Substitutions in a minibinder against the exodeoxyribonuclease VII small subunit

Target, the exodeoxyribonuclease VII small subunit from Flavobacteriales: MTPPNLDSTDIPEKFDDALAELRQLMQVLEGEDISIDTLTQSIRRASILLKHCQKQLQATEEEVKTLIQELGMTAGEESAEGAQD

Starting binder, 84 residues: SINYSNYSILQIERGALALFPLDPKKYAKAALVGLFVVAADSEKEQERLMKELSAQHGMSPKEFEETFLEIAAMAEELEALENN

This is the structural model for those sequences.
Amino acid sequence: MTPPNLDSTDIPEKFDDALAELRQLMQVLEGEDISIDTLTQSIRRASILLKHCQKQLQATEEEVKTLIQELGMTAGEESAEGAQD
Amino acid sequence: SINYSNYSILQIERGALALFPLDPKKYAKAALVGLFVVAADSEKEQERLMKELSAQHGMSPKEFEETFLEIAAMAEELEALENN
Repeated sequence: MTPPNLDSTDIPEKFDDALAELRQLMQVLEGEDISIDTLTQSIRRASILLKHCQKQLQATEEEVKTLIQELGMTAGEESAEGAQD
Repeated sequence: SINYSNYSILQIERGALALFPLDPKKYAKAALVGLFVVAADSEKEQERLMKELSAQHGMSPKEFEETFLEIAAMAEELEALENN
């Protein structure tokens, strides 16, 4: 996977892309040979992403779980209200 | 117990960066966890994230809380200097 763009001020258009970038930043901090410059820019990038997501994170934890469920059901236009085989 | 709602994302970022010369990796890990915790919108979620993410980075909850308080104290000091 491509490492996150630490110098970008652009916020990913999709909420899922922002979460993926934050997860990548967490993985960067797990490395052993990380420069101070990379650590600094990782924290600044995480701060930028979280500030924008904070308004979106006022959405409940239920919305995150609903999103995961919808990802599993995007294989067509289904009225997914209890459709089960 | 720490009241994470007293702190903003910007405070945690600035406090941690000021402490980087002392131990960059320690304060970067605690800052990342703290940013998620401070950004959470309920005390229940803050506690859940604190425990889950600190363990993910090899910190006990106590180690995280002590380091977070160092970051927060630095952030408050920086804020006081700028407000004067």

The site was a largely helical surface, where target Leu22, Met26, Leu29, Leu39, Ile43 and Leu50 formed a hydrophobic patch alongside charged side chains. Three binder helices lay against it. All structures and binding outcomes here were computational predictions, and none was measured. Each round altered the parent sequence, meaning the best design up to that point. Residues belong to the binder unless marked as the target's.

In round 1, Leu10Asp/Phe20Leu/Gln56Glu gave a predicted gain and became the parent sequence. Leu10 and Gln56 had only grazed the target, whereas Asp10 and Glu56 formed salt bridges with target Lys51 and Arg23, respectively. Leu20 kept the phenylalanine's contacts with target Leu39, Thr40 and Ile43. The new charge pairs plausibly helped, though no substitution was tested alone.

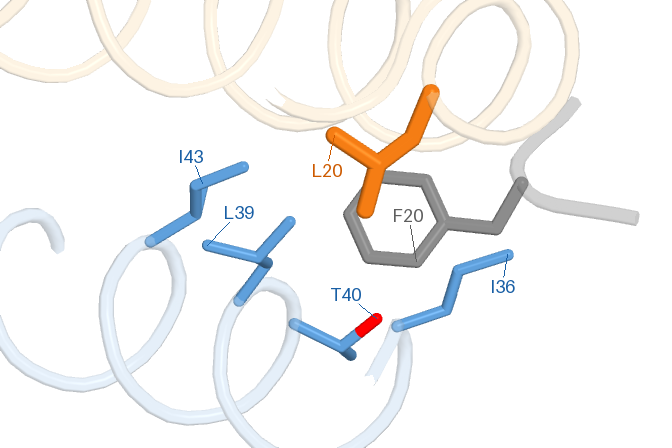
Phe20Leu beside target Ile36, Leu39, Thr40 and Ile43, with the old side chain gray, the new one orange and target residues blue. Only one of the repeated predictions is pictured each time, with dashes for its possible hydrogen bonds; some don't hold up in repeat predictions, and the text doesn't count them.

Round 2, Leu53Ile/Glu56Asp, was predicted to be neutral and was not kept. Position 53 shifted its packing from target Leu19 to Met26, and the shorter Asp56 lost the bridge to target Arg23. One change may have offset the other.

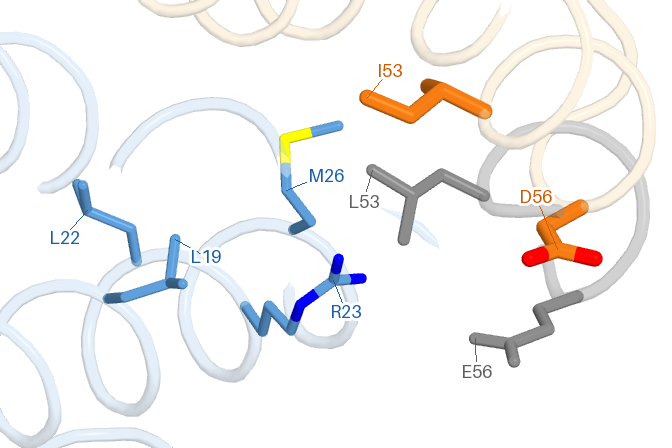
Leu53Ile/Glu56Asp with target Leu19, Leu22, Arg23 and Met26.

Asp41Pro, in round 3, made no predicted difference and was set aside. Either residue in this loop only brushed target Leu57, suggesting a peripheral position.

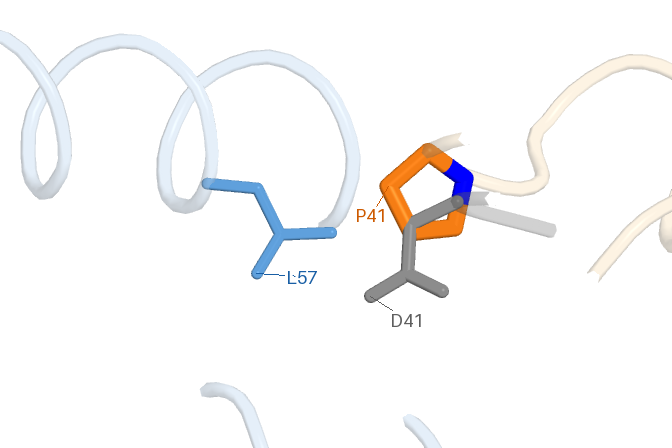
Asp41Pro near target Leu57.

Round 4 tried His57Val, which was predicted to be neutral, so the parent sequence stood. Valine lay against target Met26 as histidine had. Elsewhere, Ala28 and Leu32 lost contact with target Leu29 and Met26, respectively, and Lys29 lost its salt bridge to target Glu30.

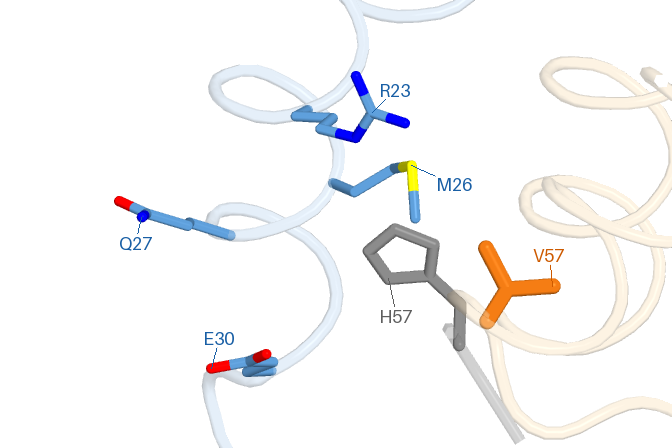
His57Val with target Arg23, Met26, Gln27 and Glu30.

Leu17Trp/Ala28Met/Ala31Leu brought a large predicted loss in round 5. In the parent sequence, Leu17 met target Thr40, Ile43 and Arg44, Ala28 met target Leu29 and Leu39, and Ala31 met target Ile43. The variant could not be placed reliably on the target, perhaps because three larger side chains overfilled a close-fitting surface.

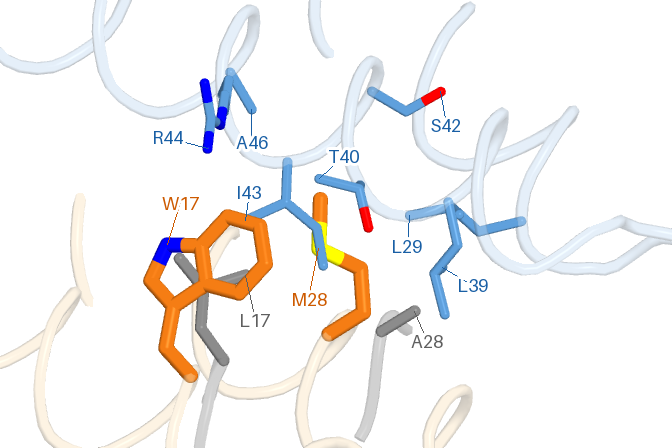
Ala28Met and Leu17Trp among target Leu29, Leu39, Thr40, Ile43 and Arg44.

In round 6, Tyr4Phe/Ala28Gly/Phe36Ala left the prediction about level and was not adopted. Phe36 had contacted target Phe15, Ala18, Leu19, Leu22 and Leu50, of which alanine kept only Leu22. Gly28 gave up the packing of Ala28 against target Leu29 and Leu39, and position 4 had no stable contact either way.

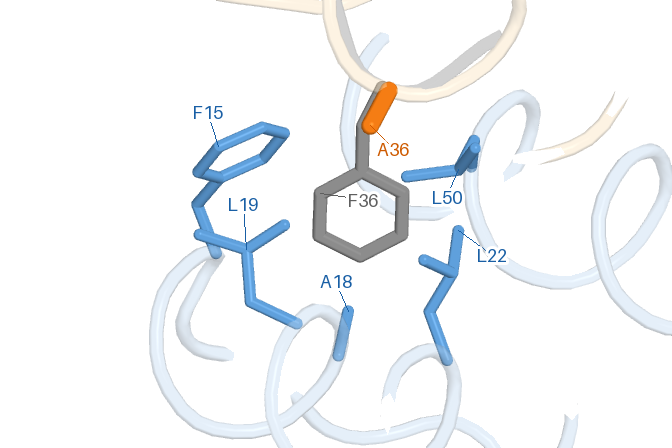
Phe36Ala with target Phe15, Ala18, Leu19, Leu22 and Leu50.

Round 7, Phe36Ala/Lys62Glu, was predicted to be beneficial, and both substitutions were carried forward. Ala36 only skimmed the patch that the ring had covered, neither residue at 62 engaged the target, and Leu53 gained packing against target Arg23. These contacts did not readily explain the gain. Removing the ring may have let the helices settle, an effect possibly masked by Gly28 in round 6, or the charge reversal may have acted indirectly.

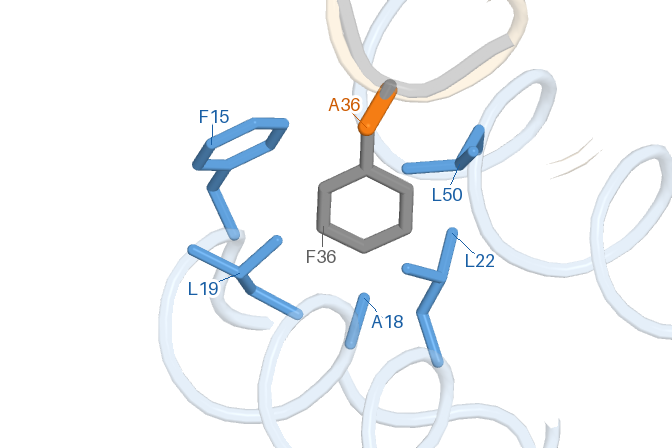
Phe36Ala facing target Phe15, Ala18, Leu19, Leu22 and Leu50.

Ala16Thr/Leu32Phe was predicted to be neutral in round 8 and was dropped. Phe32 added target Leu22, Ser42 and Ala46 to the leucine's contacts, while position 16 stayed at the fringe of target Ile43. However, Lys25, Ala28 and Lys29 lost their respective contacts with target Gly31, Leu29 and Glu30, so the ring seemingly traded one set of interactions for another.

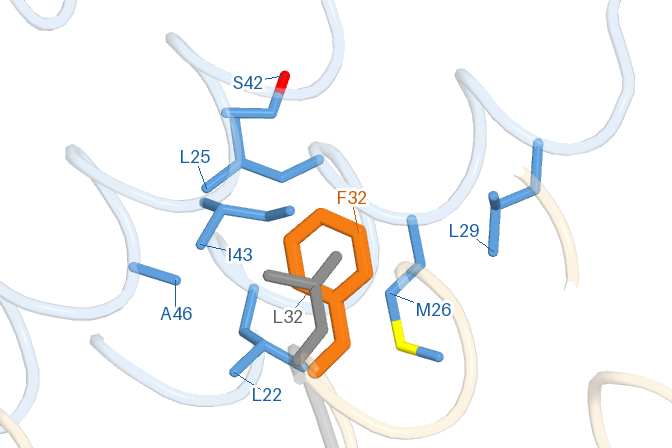
Leu32Phe among target Leu22, Leu25, Met26, Leu29, Ser42, Ile43 and Ala46.

In round 9, Leu17Asp/Pro21Tyr/Glu56Trp produced a predicted loss. Asp17 surrendered the leucine's packing against target Thr40, Ile43 and Arg44. Trp56 lay against target Arg23 and Met26 without a salt bridge, and His57 lost its hold on target Met26 and Glu30. The new aromatic contacts, including Tyr21 against target Ile36, apparently could not compensate.

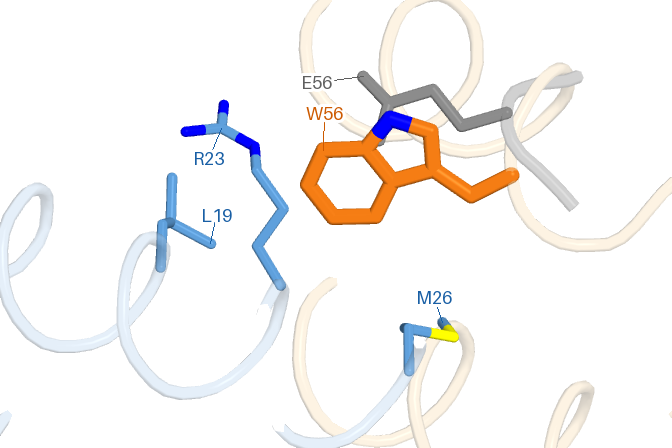
Glu56Trp with target Leu19, Arg23 and Met26.

Leu53Asp, alone in round 10, was predicted to be deleterious. Leucine had rested against target Arg23, whereas aspartate scarcely reached target Arg23 or Met26. Leu49 also came away from target Phe15, and Lys29 from target Glu30. Position 53 seemed to need nonpolar bulk, even next to an arginine.

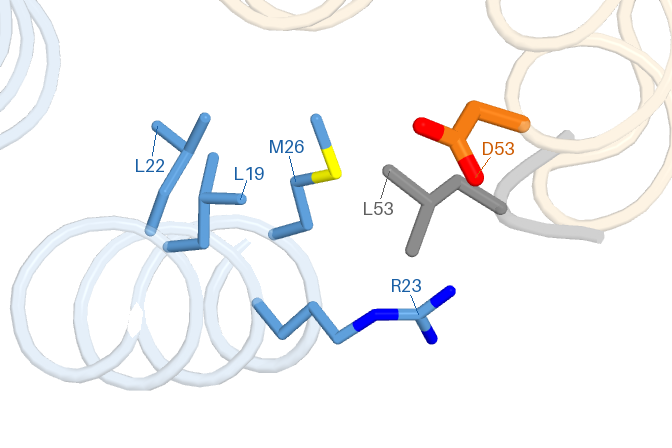
Leu53Asp with target Leu19, Leu22, Arg23 and Met26.

Round 11 introduced Ala40Asn/Glu56Asp, for a predicted loss. Asp56 still bridged to target Arg23, and position 40 still just grazed target Phe15, but Leu49 lost its packing against that ring. Either the shorter acid or a polar amide beside a hydrophobic residue could have been responsible.

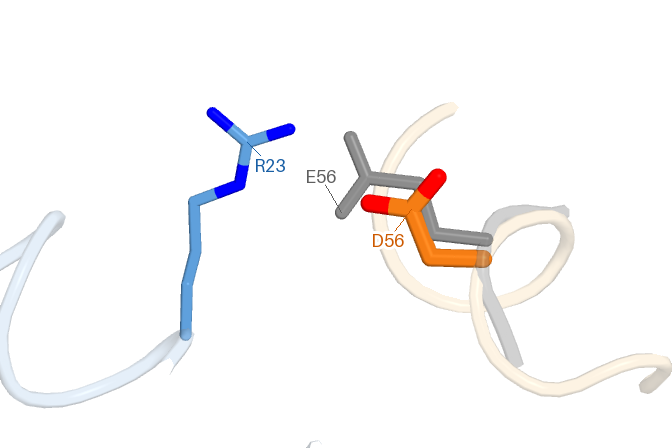
Glu56Asp beside target Arg23.

Leu20Phe/Leu49Phe, in round 12, was predicted to be strongly deleterious. Phe20 met target Leu39, Thr40 and Ile43 as leucine had, while Phe49 kept target Leu19 but lost target Phe15. Leu17 also parted from target Arg44. These changes were modest for so large an effect, though the rigid rings may have fitted less well.

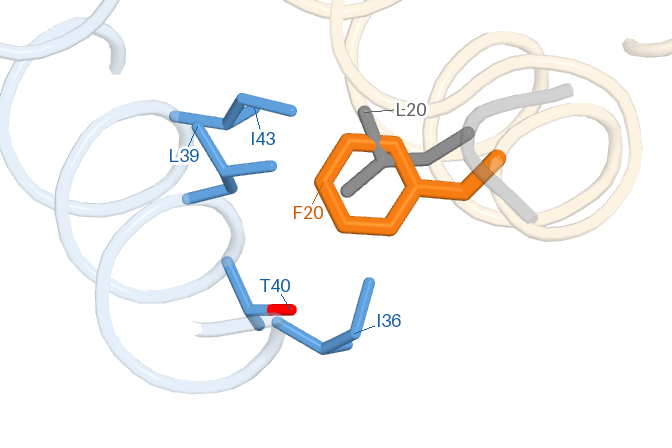
Leu20Phe with target Ile36, Leu39, Thr40 and Ile43.

In round 13, Leu17Phe brought no predicted change and was not retained. The ring covered target Thr40, Ile43 and Arg44 just as leucine did, suggesting room for either hydrophobic side chain.

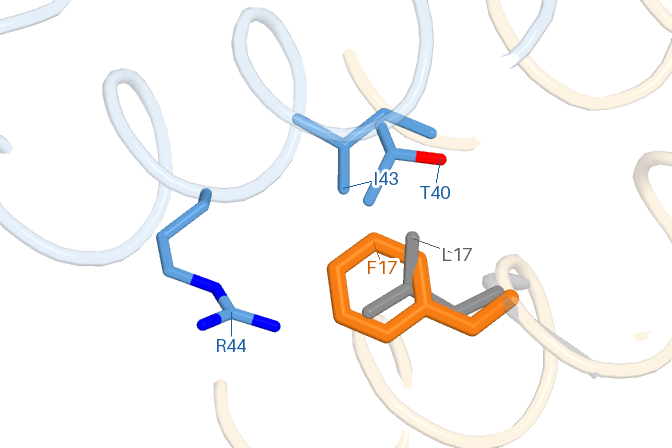
Leu17Phe against target Thr40, Ile43 and Arg44.

Round 14, Pro21Trp/Leu49Phe, was a predicted loss. Trp21 packed against target Ile36, which proline had hardly reached, and Phe49 preserved the contacts with target Phe15 and Leu19. The contacts left this loss unexplained, although Phe49 and an aromatic residue at 21 had each appeared in an earlier losing variant.

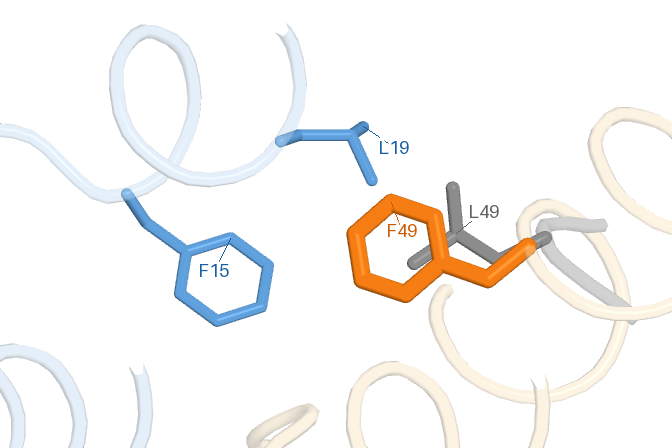
Leu49Phe with target Phe15 and Leu19.

His57Val returned in round 15, gave a predicted gain and entered the parent sequence. Valine kept the contact with target Met26 but gave up a hydrogen bond to target Glu30. Leu53 moved from target Arg23 to Met26, Glu56 added packing against target Arg23, and Leu20 reached target Ile36, while Val33 and Leu49 lost some contact. A small nonpolar residue may suit the methionine better. Since the same substitution was neutral in round 4, its benefit apparently depended on Phe36Ala/Lys62Glu.

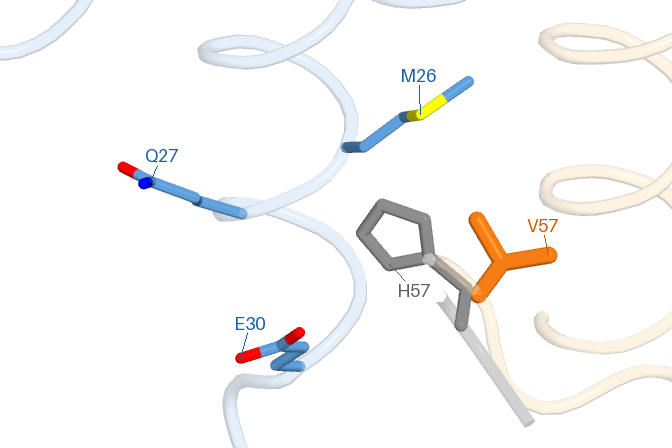
His57Val with target Met26, Gln27 and Glu30.

In round 16, Ala36Leu/Glu56Gln led to a large predicted loss. Leu36 pressed against target Leu22, Leu50 and Leu71, but nearby Ala28, Leu32 and Leu35 each lost packing. Uncharged Gln56 could not keep the salt bridge to target Arg23. Added bulk may have displaced the second helix while the third lost an anchor.

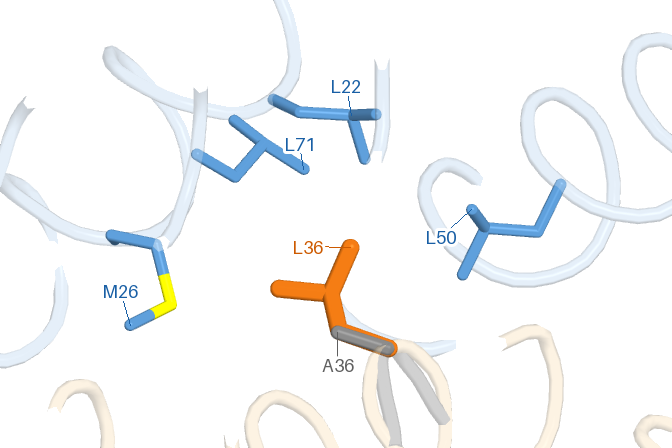
Ala36Leu with target Leu22, Met26, Leu50 and Leu71, the old binder overlaid on the new pose.

Round 17, Ala36Glu/Leu53Tyr, was predicted to be highly deleterious. Glu36 set a charge against target Leu22 and Leu50, which alanine had only skimmed, probably at a cost in desolvation. Tyr53 added target Arg23 to its contact with target Met26, but Leu20, Leu32 and Leu49 all lost hydrophobic contacts.

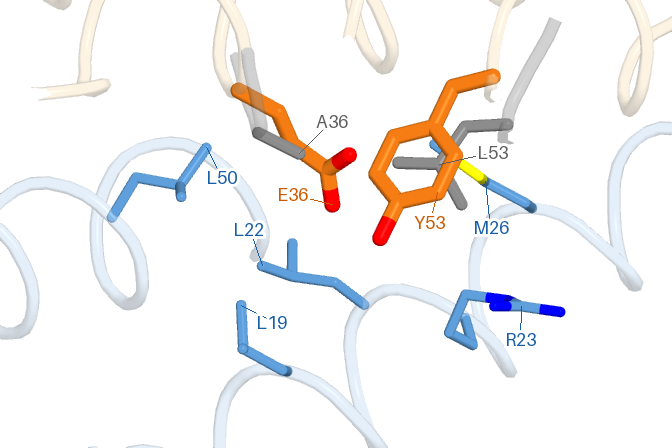
Ala36Glu/Leu53Tyr with target Leu19, Leu22, Arg23, Met26 and Leu50.

Asp41Pro, repeated in round 18, was predicted to be neutral and was left out. Where aspartate had brushed target Leu57, proline now lay against target Phe15. Leu49 regained target Leu19 and Leu20 lost target Ile36, apparently an even exchange.

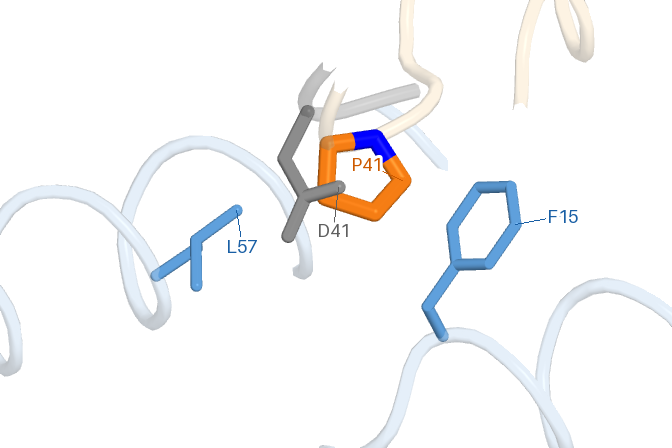
Asp41Pro with target Phe15 and Leu57.

The best design came from round 15 and carried Leu10Asp/Phe20Leu/Phe36Ala/Gln56Glu/His57Val/Lys62Glu. It was a large predicted gain over the start, with a confidently modelled interface.

Final binder: SINYSNYSIDQIERGALALLPLDPKKYAKAALVGLAVVAADSEKEQERLMKELSAEVGMSPEEFEETFLEIAAMAEELEALENN

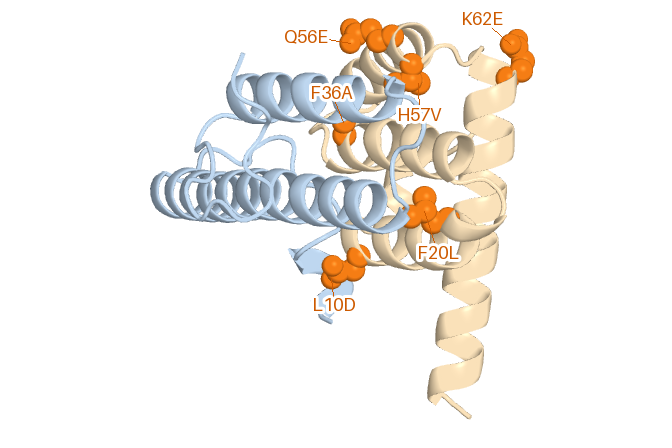
The whole final complex, with the target pale blue, the binder pale orange and side chains that differ from the start as orange spheres.

Overall, the predictions favored a hydrophobic face built from moderately sized side chains. Leu17 and Leu20 covered the region around target Thr40 and Ile43, Leu32 lay between target Leu22 and Leu29, Leu49 met target Phe15, and Leu53 and Val57 shared target Met26. Ile9, Glu13 and Leu35 gathered around target Ser47, although they were never varied. The favored pattern kept alanine at 28, 31 and 36 and placed acids opposite basic residues, with Asp10 facing target Lys51 and Glu52 and Glu56 facing target Arg23.

Phenylalanine was tolerated at 17 and 32, but the predictions disfavored aspartate at 53. On the less direct evidence of combined substitutions, they also disfavored acids at 17 or 36, aromatic residues at 20, 21 or 49, leucine at 36, uncharged residues at 56, and enlarging 17, 28 and 31 together. Against this target, they preferred close fit and matched charges to extra contacts made by bigger side chains.